Substitutions in a nanobody against a Bacteroidota nucleotidyltransferase domain

The target is a polymerase beta nucleotidyltransferase domain-containing protein from Bacteroidota, possibly a single domain of it: MKELRLDIKPRAHITRYVFGSAVYSDTPSDIDVAIIYDRQYVSVEDAIAYRRALVNEMRVLNSMMIDAILLSMEEEMEMAFLENAKYLAF

The starting binder is a 120-residue nanobody (VHH): QVQLQESGGGLVQPGGSLRLSCAASGSISKHNVMGWYRQTPGNQRELVATINVLGSEVYADSLKGRFTISRENAENTVYLQMNSLKPEDTAIYYCKYEDLLEPPGRNKYWGQGTQVTVSS

Co-folded model of the target and the binder:
């Protein structure tokens, strides 16, 4: 698994996961990230800003392309996006 | 821009089968969801099934077991196999594509719809 570098800490009501090839390889070509937020406590605007900051920092610190999806908890429940994927919280 | 081409609809007798196809072309994102919705006159579109690029499938509860969704990621094509068709399945079936990498206002695209009619 690729070791991910970032300074931005987990935030209340926002959970972040790595998935895809970065879970299985030390040398992935890019890093896939899922960011799940609780709309009851985090506005969509704040979630977008969080995603932007995270992607920018991770791209710089890891020198890699970051593909980040942003879903509310309700959207993930409806889509089951991560249900059949291997992922790790970070 | 994403373009969706639907095919496979038509007239079929009760108990019969149909396979719908939807090919997406254009600016296809790495992470997307494709699926099928259906609509009868006077009603809202309802979910039939969705599938993401990772193979995770979601079905409307009432249709589980009779309908199967699948996709070919290399061709950006989703299929809906409809078995044991009933007159209640008569509807316009719409393909939907959603790009998950462009929040907010994530790009959502709809096909023009294909008619499925189940009647003797």
């Amino acid at each position: 698994m690729k070791e991910l570098r970032l300074d931005i800490k987990p935030r209340a009501h926002i959970t972040r996961y790595v998935f895809g090839s970065a879970v299985y390889s030390d040398t992935p070509s890019d890093i896939d990230v899922a960011i799940i937020y609780d709309r009851q406590y985090v506005s969509v605007e704040d979630a977008i800003a969080y995603r932007r900051a995270l992607v920018n920092e991770m791209r710089v610190l890891n020198s890699m392309m970051i593909d980040a999806i942003l879903l509310s908890m309700e959207e993930e429940m409806e889509m089951a996006f991560l249900e059949n994927a291997k992922y790790l919280a970070f | 821009q994403v373009q969706l081409q639907e095919s496979g609809g038509g007239l079929v007798q009760p108990g019969g089968s149909l396979r719908l196809s939807c090919a997406a072309s254009g600016s296809i994102s790495k992470h997307n969801v494709m699926g099928w919705y259906r609509q009868t006159p006077g009603n809202q579109r309802e979910l039939v099934a969705t599938i993401n690029v990772l193979g995770s499938e979601v079905y409307a509860d009432s249709l589980k077991g009779r309908f199967t969704i699948s996709r070919e990621n290399a061709e950006n094509t989703v299929y809906l196999q409809m078995n044991s068709l009933k007159p209640e399945d008569t509807a316009i079936y719409y393909c939907k594509y959603e790009d998950l990498l462009e929040p907010p206002g994530r790009n959502k695209y709809w096909g023009q719809g294909t008619q499925v009619t189940v009647s003797s």

The target site combines hydrophobic residues (F19, I48, I69, M79, F81) with charged ones (D30, D32, R51, D67, E75). In CDR1, binder K30 forms salt bridges with the three aspartates, while H31 lies against target F19, I69 and F81. CDR2 covers target M79 to F81, and CDR3 runs along the strand containing target I69. Numbering is sequential along each chain and follows no antibody scheme. All structures and outcomes are computed, so every effect on binding is a prediction. Each round alters the running best, initially the starting binder.

Round 1 makes V58T in CDR2, which is predicted to lose heavily on binding against the running best. The valine packs against target M79, and threonine exchanges one of its methyl groups for a hydroxyl. The variant has no reliable pose, so its contacts cannot explain the loss in this background.

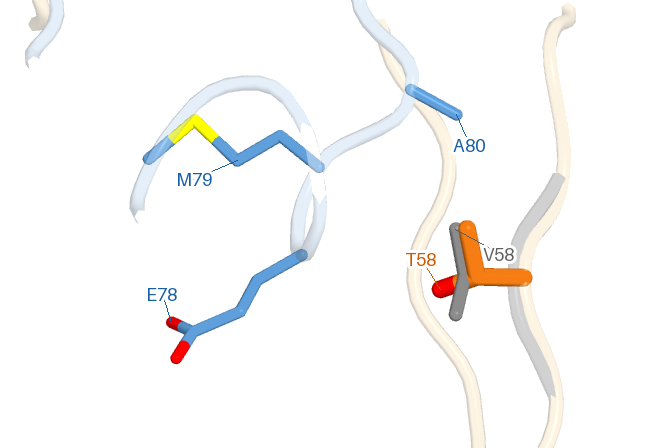
V58T is overlaid on the earlier pose near target E78, M79 and A80, with the old side chain gray, the new one orange and target residues blue. Throughout, dashed lines are the polar contacts of just the one model drawn; the text counts only contacts that most of the models share.

Round 2 makes S56G in CDR2, and predicted affinity holds. Serine hydrogen-bonds to the backbone of target A80, whereas glycine only grazes target N84. Binder N52 also loses its bond to the target F81 backbone. Both bonds appear dispensable here, but the tie leaves the running best unchanged.

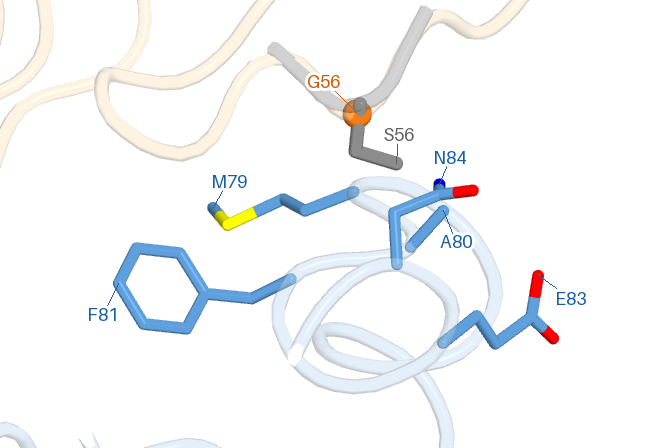
S56G is shown with target A80, F81 and N84.

With S56D in place in round 3, the binder is expected to underperform the running best. No dependable pose emerges. A carboxylate cannot donate a hydrogen bond as the serine hydroxyl can, and it may be unwelcome near the acidic target E83.

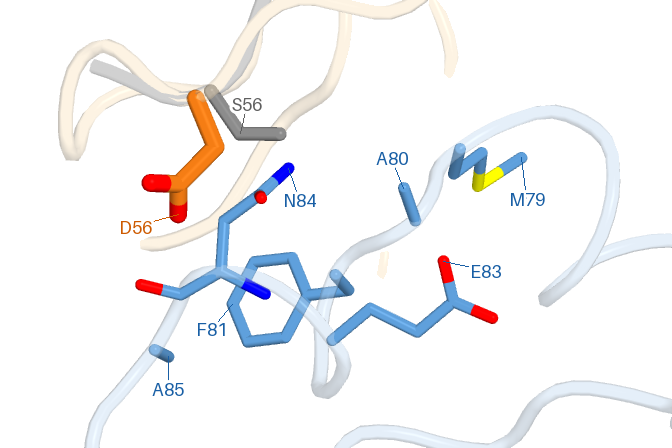
S56D is shown with target A80, E83 and N84.

Once R106E is made in CDR3 in round 4, the binder is predicted to grip about as tightly as the running best. Arginine forms a salt bridge with target E75, while glutamate finds no lasting partner. Since even charge reversal is tolerated, that bridge probably contributes little. R106 stays.

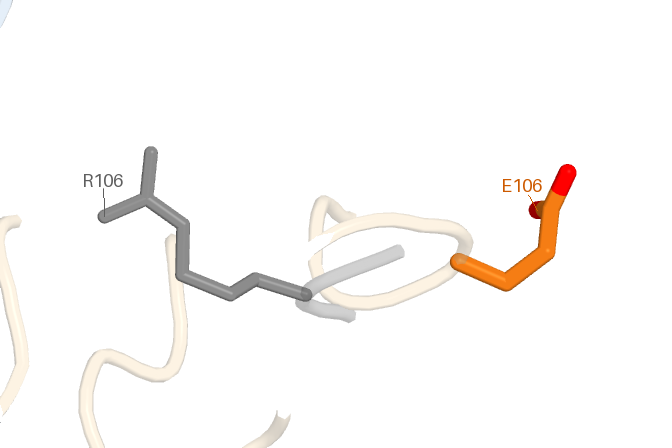
R106E is shown with the old binder overlaid on the new pose and no target residue close enough to draw.

Round 5 makes G55V in CDR2, a predicted loss against the running best. Glycine only brushes target N84, and the variant cannot be placed with confidence. The cause may lie within the loop, since glycine allows backbone angles that valine disfavors.

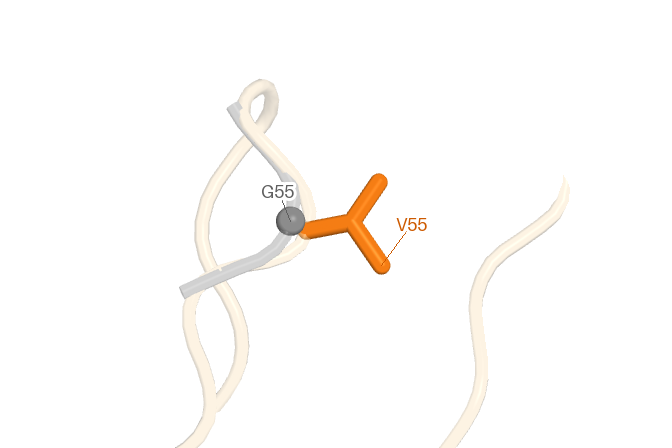
G55V is overlaid on the earlier pose, with no target residue close enough to draw.

Round 6 makes S56F+V58L, and predicted affinity decreases. Larger hydrophobic groups replace the serine that bonds to target A80 and the valine that rests on target M79, leaving the pose uncertain. Crowding against this target segment is plausible, but neither substitution can be blamed individually.

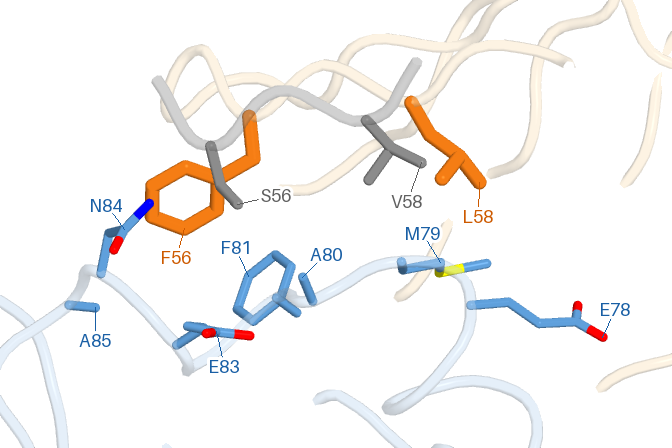
S56F+V58L is shown with target M79, A80, F81 and N84.

With R106Y in round 7, the modeled binder matches the running best. The salt bridge to target E75 again disappears, and tyrosine makes no persistent contact. Acidic, basic and aromatic residues all fare alike, suggesting that the position matters little. R106 is retained.

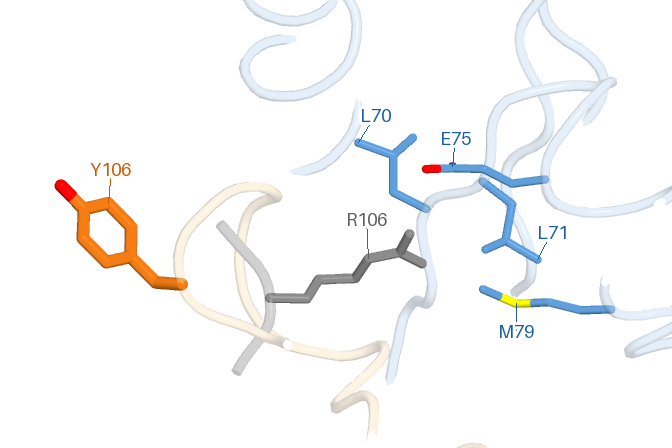
R106Y is shown with target L70, L71, E75 and M79.

Once P103L is made in CDR3 in round 8, the binder is expected to grip more tightly than the running best. Proline hardly reaches target R51, whereas leucine packs against the helix residue I48 of the target. The backbone of binder E102 also gains a hydrogen bond to target R51. Added hydrophobic contact and a less constrained backbone may both help. This variant becomes the running best.

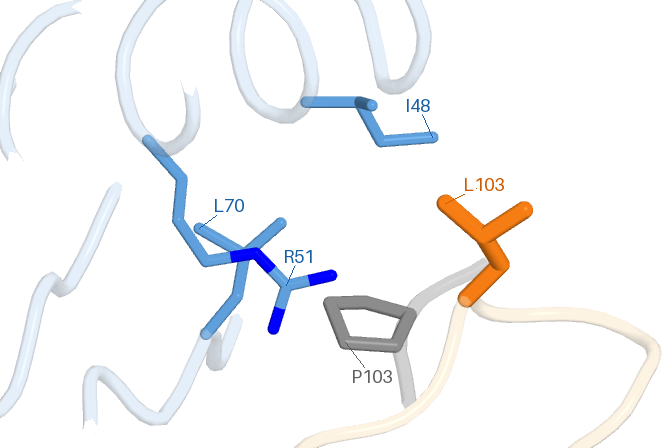
P103L is shown with target I48, R51 and L70.

Round 9 makes L100Q+L103F in CDR3, which is predicted to lose by a wide margin against the running best. Binder L100 sits on target I69, M79 and F81, and L103 on target I48. The variant has no trustworthy pose. A polar amide on a hydrophobic patch is a plausible cost, although the bulkier phenylalanine could also be responsible.

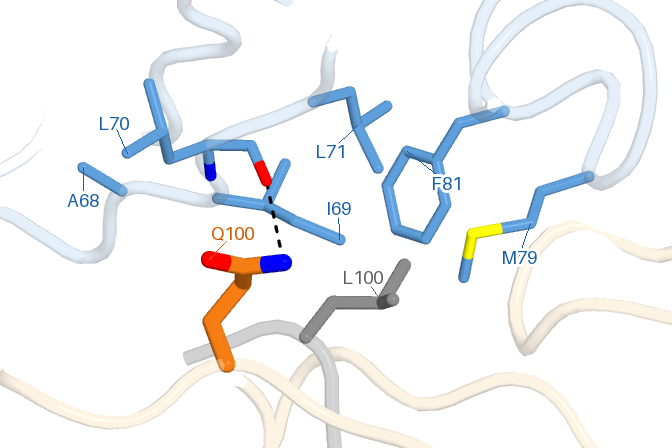
L100Q is shown with target I69, L71, M79 and F81.

Round 10 makes L54M+E98V, and predicted affinity increases. In CDR2, methionine keeps the leucine's contacts with target F19 and F81 and extends to A85. In CDR3, valine removes a negative charge close to target E75 and packs on target M79, which binder L100 ceases to contact. Binder T50 gains a hydrogen bond to the target E78 backbone. Longer reach and relief of repulsion are both credible contributors, and their shares are unresolved. Both substitutions are carried forward.

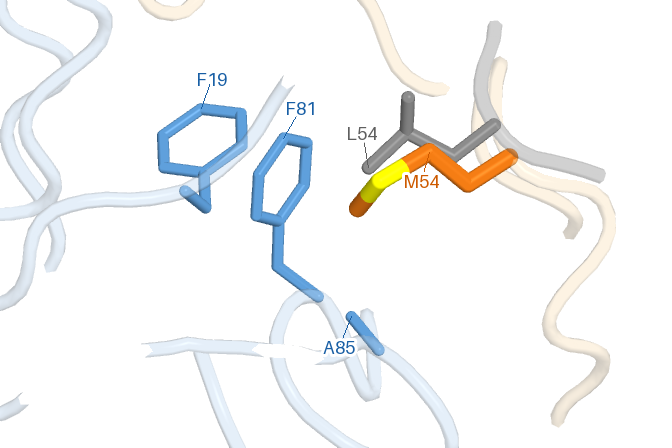
L54M is shown with target F19, F81 and A85.

With L100D in round 11, the binder is expected to fall far short of the running best. The leucine now packs against target I69, L71 and F81, while its backbone bonds to target R51 and the L70 backbone. Aspartate yields no reliable pose. Burying a charge among these nonpolar side chains, with target D67 and E75 in the same site, is probably very costly.

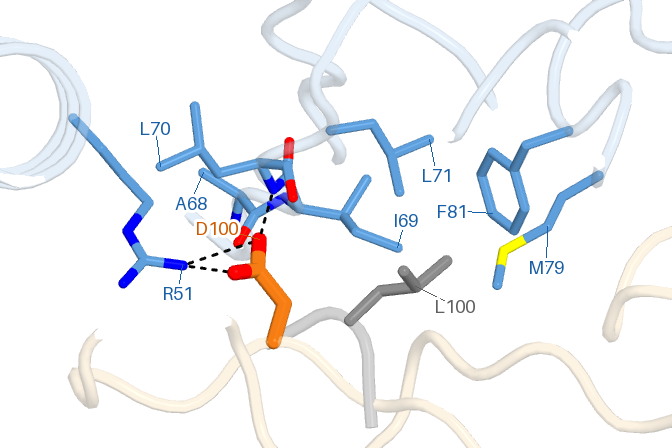
L100D is shown with target R51, I69, L70, L71 and F81.

Once N52T is made in CDR2 in round 12, the predicted grip is about as tight as that of the running best. Threonine preserves packing on target F81 but drops the asparagine's hydrogen bond, here to the target A80 backbone. Framework residue Y37 of the binder also loses a bond to target E78. The packing may matter more than either bond. N52 stays.

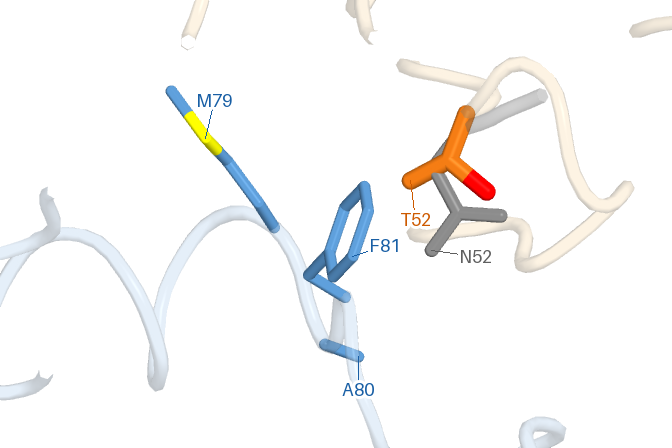
N52T is shown with target M79, A80 and F81.

Round 13 makes L100Y, which is computed to lose on binding against the running best. Tyrosine retains the leucine's backbone bonds and packing partners and adds target E75 and M79. Binder V98 loses contact with target M79, while binder T50 gains it. More contacts thus bring no advantage, perhaps because the large, polar-tipped ring fits this patch less well than leucine and disturbs neighboring packing.

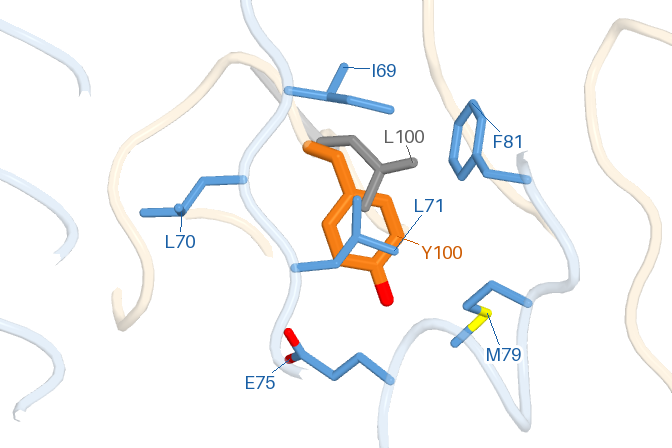
L100Y is shown with target I69, L71, E75, M79 and F81.

Round 14 makes L101Y in CDR3, and predicted affinity decreases sharply. Like leucine, tyrosine packs on target D67, A68 and I69 and bonds through its backbone to target R51. The losses lie elsewhere: binder H31 gives up its bond to target D32 and its packing on target I69, and binder L100 loses its backbone bond to R51. The ring probably displaces these neighbors.

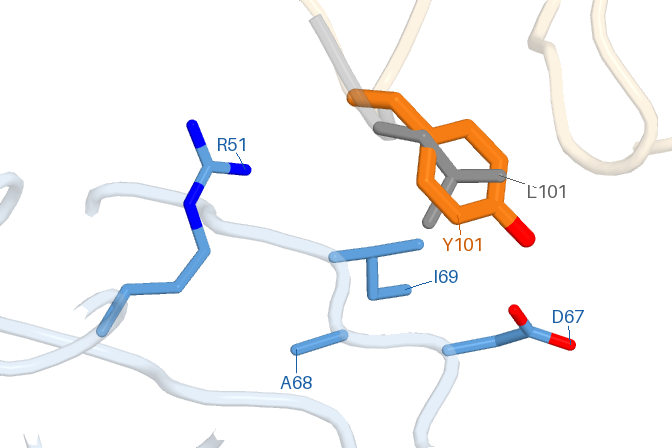
L101Y is shown with target R51, D67, A68 and I69.

With L101I in round 15, the modeled binder underperforms the running best. The backbone bond to target R51 survives, but packing on target D67, A68 and I69 is lost. Isoleucine has the volume of leucine but branches nearer the backbone, so this position appears to select for shape as well as size.

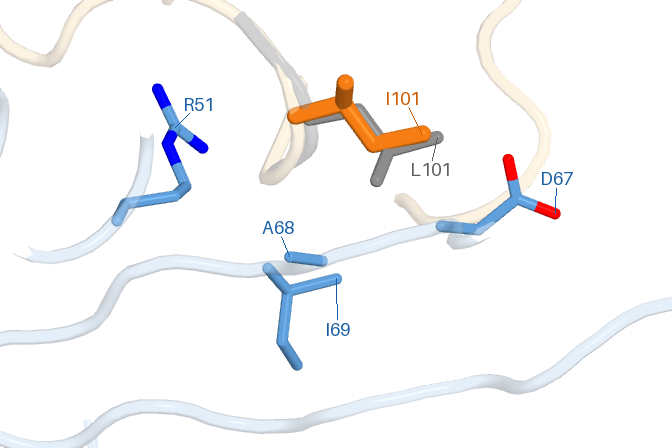
L101I is shown with target R51, D67, A68 and I69.

Once V58T is made again in round 16, the binder is predicted to grip more tightly than the running best. The valine by now packs on target E78, M79 and A80. Threonine keeps all three contacts and adds a hydrogen bond to the E78 backbone, while binder framework residues Y37 and L47 gain packing on E78. The contrast with round 1 suggests that the intervening substitutions bring a partner within reach of the hydroxyl. V58T is carried forward.

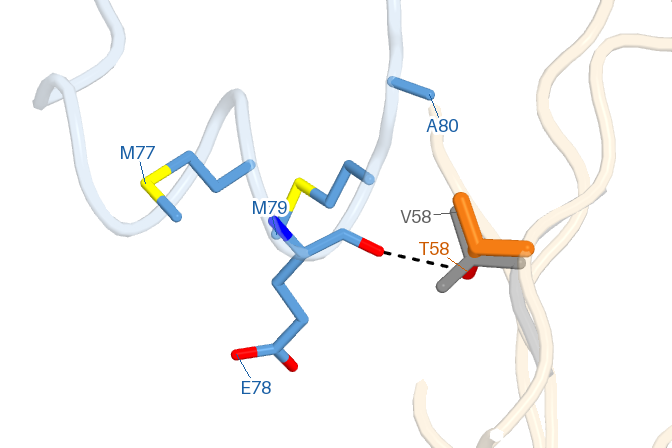
V58T is shown with target E78, M79 and A80.

Round 17 makes S56W, a predicted loss against the running best. Tryptophan trades the serine's bonds to the target A80 and E83 backbones for packing on target F81, N84 and A85. Binder T50 and N52 lose their bonds to the target backbone, and binder M54 loses contact with target A85. Because glycine is tolerated in round 2, bulk that unsettles CDR2 is a likelier cause than the missing hydroxyl.

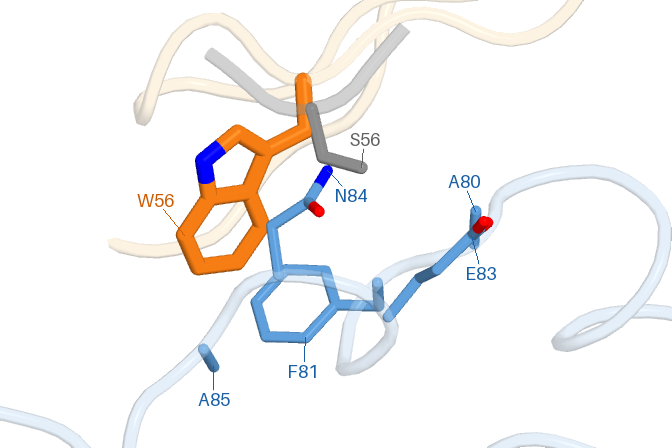
S56W is shown with target A80, F81, E83, N84 and A85.

Round 18 makes L103I, and predicted affinity holds. Leucine packs on target I48, whereas isoleucine only skims target I48 and R51, and binder T50 loses its bond to the target E78 backbone. The contacts do not explain the tie, which cautions against crediting the round 8 gain to I48 packing alone. L103 is retained.

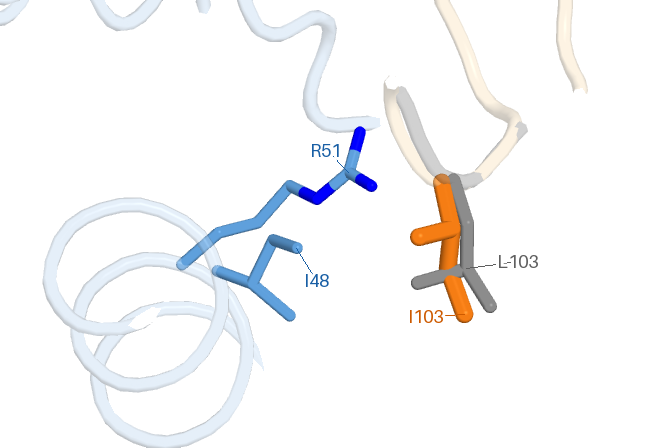
L103I is shown with target I48 and R51.

The best design overall comes from round 16 and carries L54M+V58T+E98V+P103L. Its interface is modeled with confidence, and it is predicted to bind far better than the starting binder: QVQLQESGGGLVQPGGSLRLSCAASGSISKHNVMGWYRQTPGNQRELVATINVMGSETYADSLKGRFTISRENAENTVYLQMNSLKPEDTAIYYCKYVDLLELPGRNKYWGQGTQVTVSS

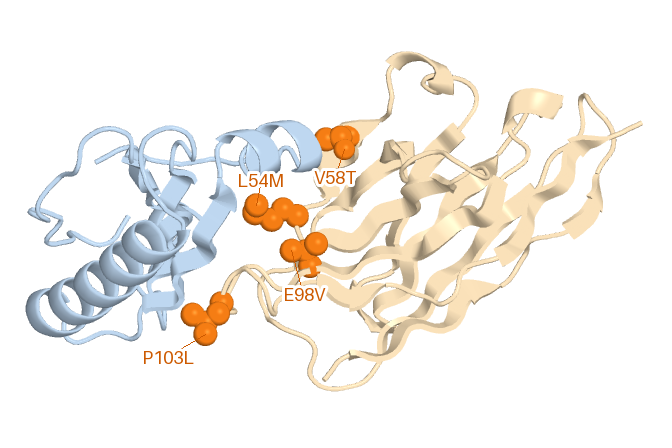
The final complex has the target in pale blue, the binder in pale orange and the side chains that differ from the start as orange spheres.

The predictions favor a binder anchored by two CDR3 leucines: L100 on target I69, L71 and F81, and L101 on target D67 to I69, with backbone bonds from both to target R51. Binder position 103 does better with leucine or isoleucine than with proline. M54 beside target F19, F81 and A85 and an uncharged V98 on target M79 are favored as a pair. Binder position 56 suits a small, neutral residue, and T58 helps in the later background, where its hydroxyl reaches the target E78 backbone. Binder K30 and H31 engage the target's aspartates at both start and finish, although neither is varied, while positions 52 and 106 tolerate the replacements tried.

The predictions argue against aspartate at binder positions 56 and 100, large aromatic rings at 56, 100 and 101, isoleucine at 101 and valine at 55. On this target, side chains that fit without displacing their neighbors are expected to serve better than those that merely add contacts.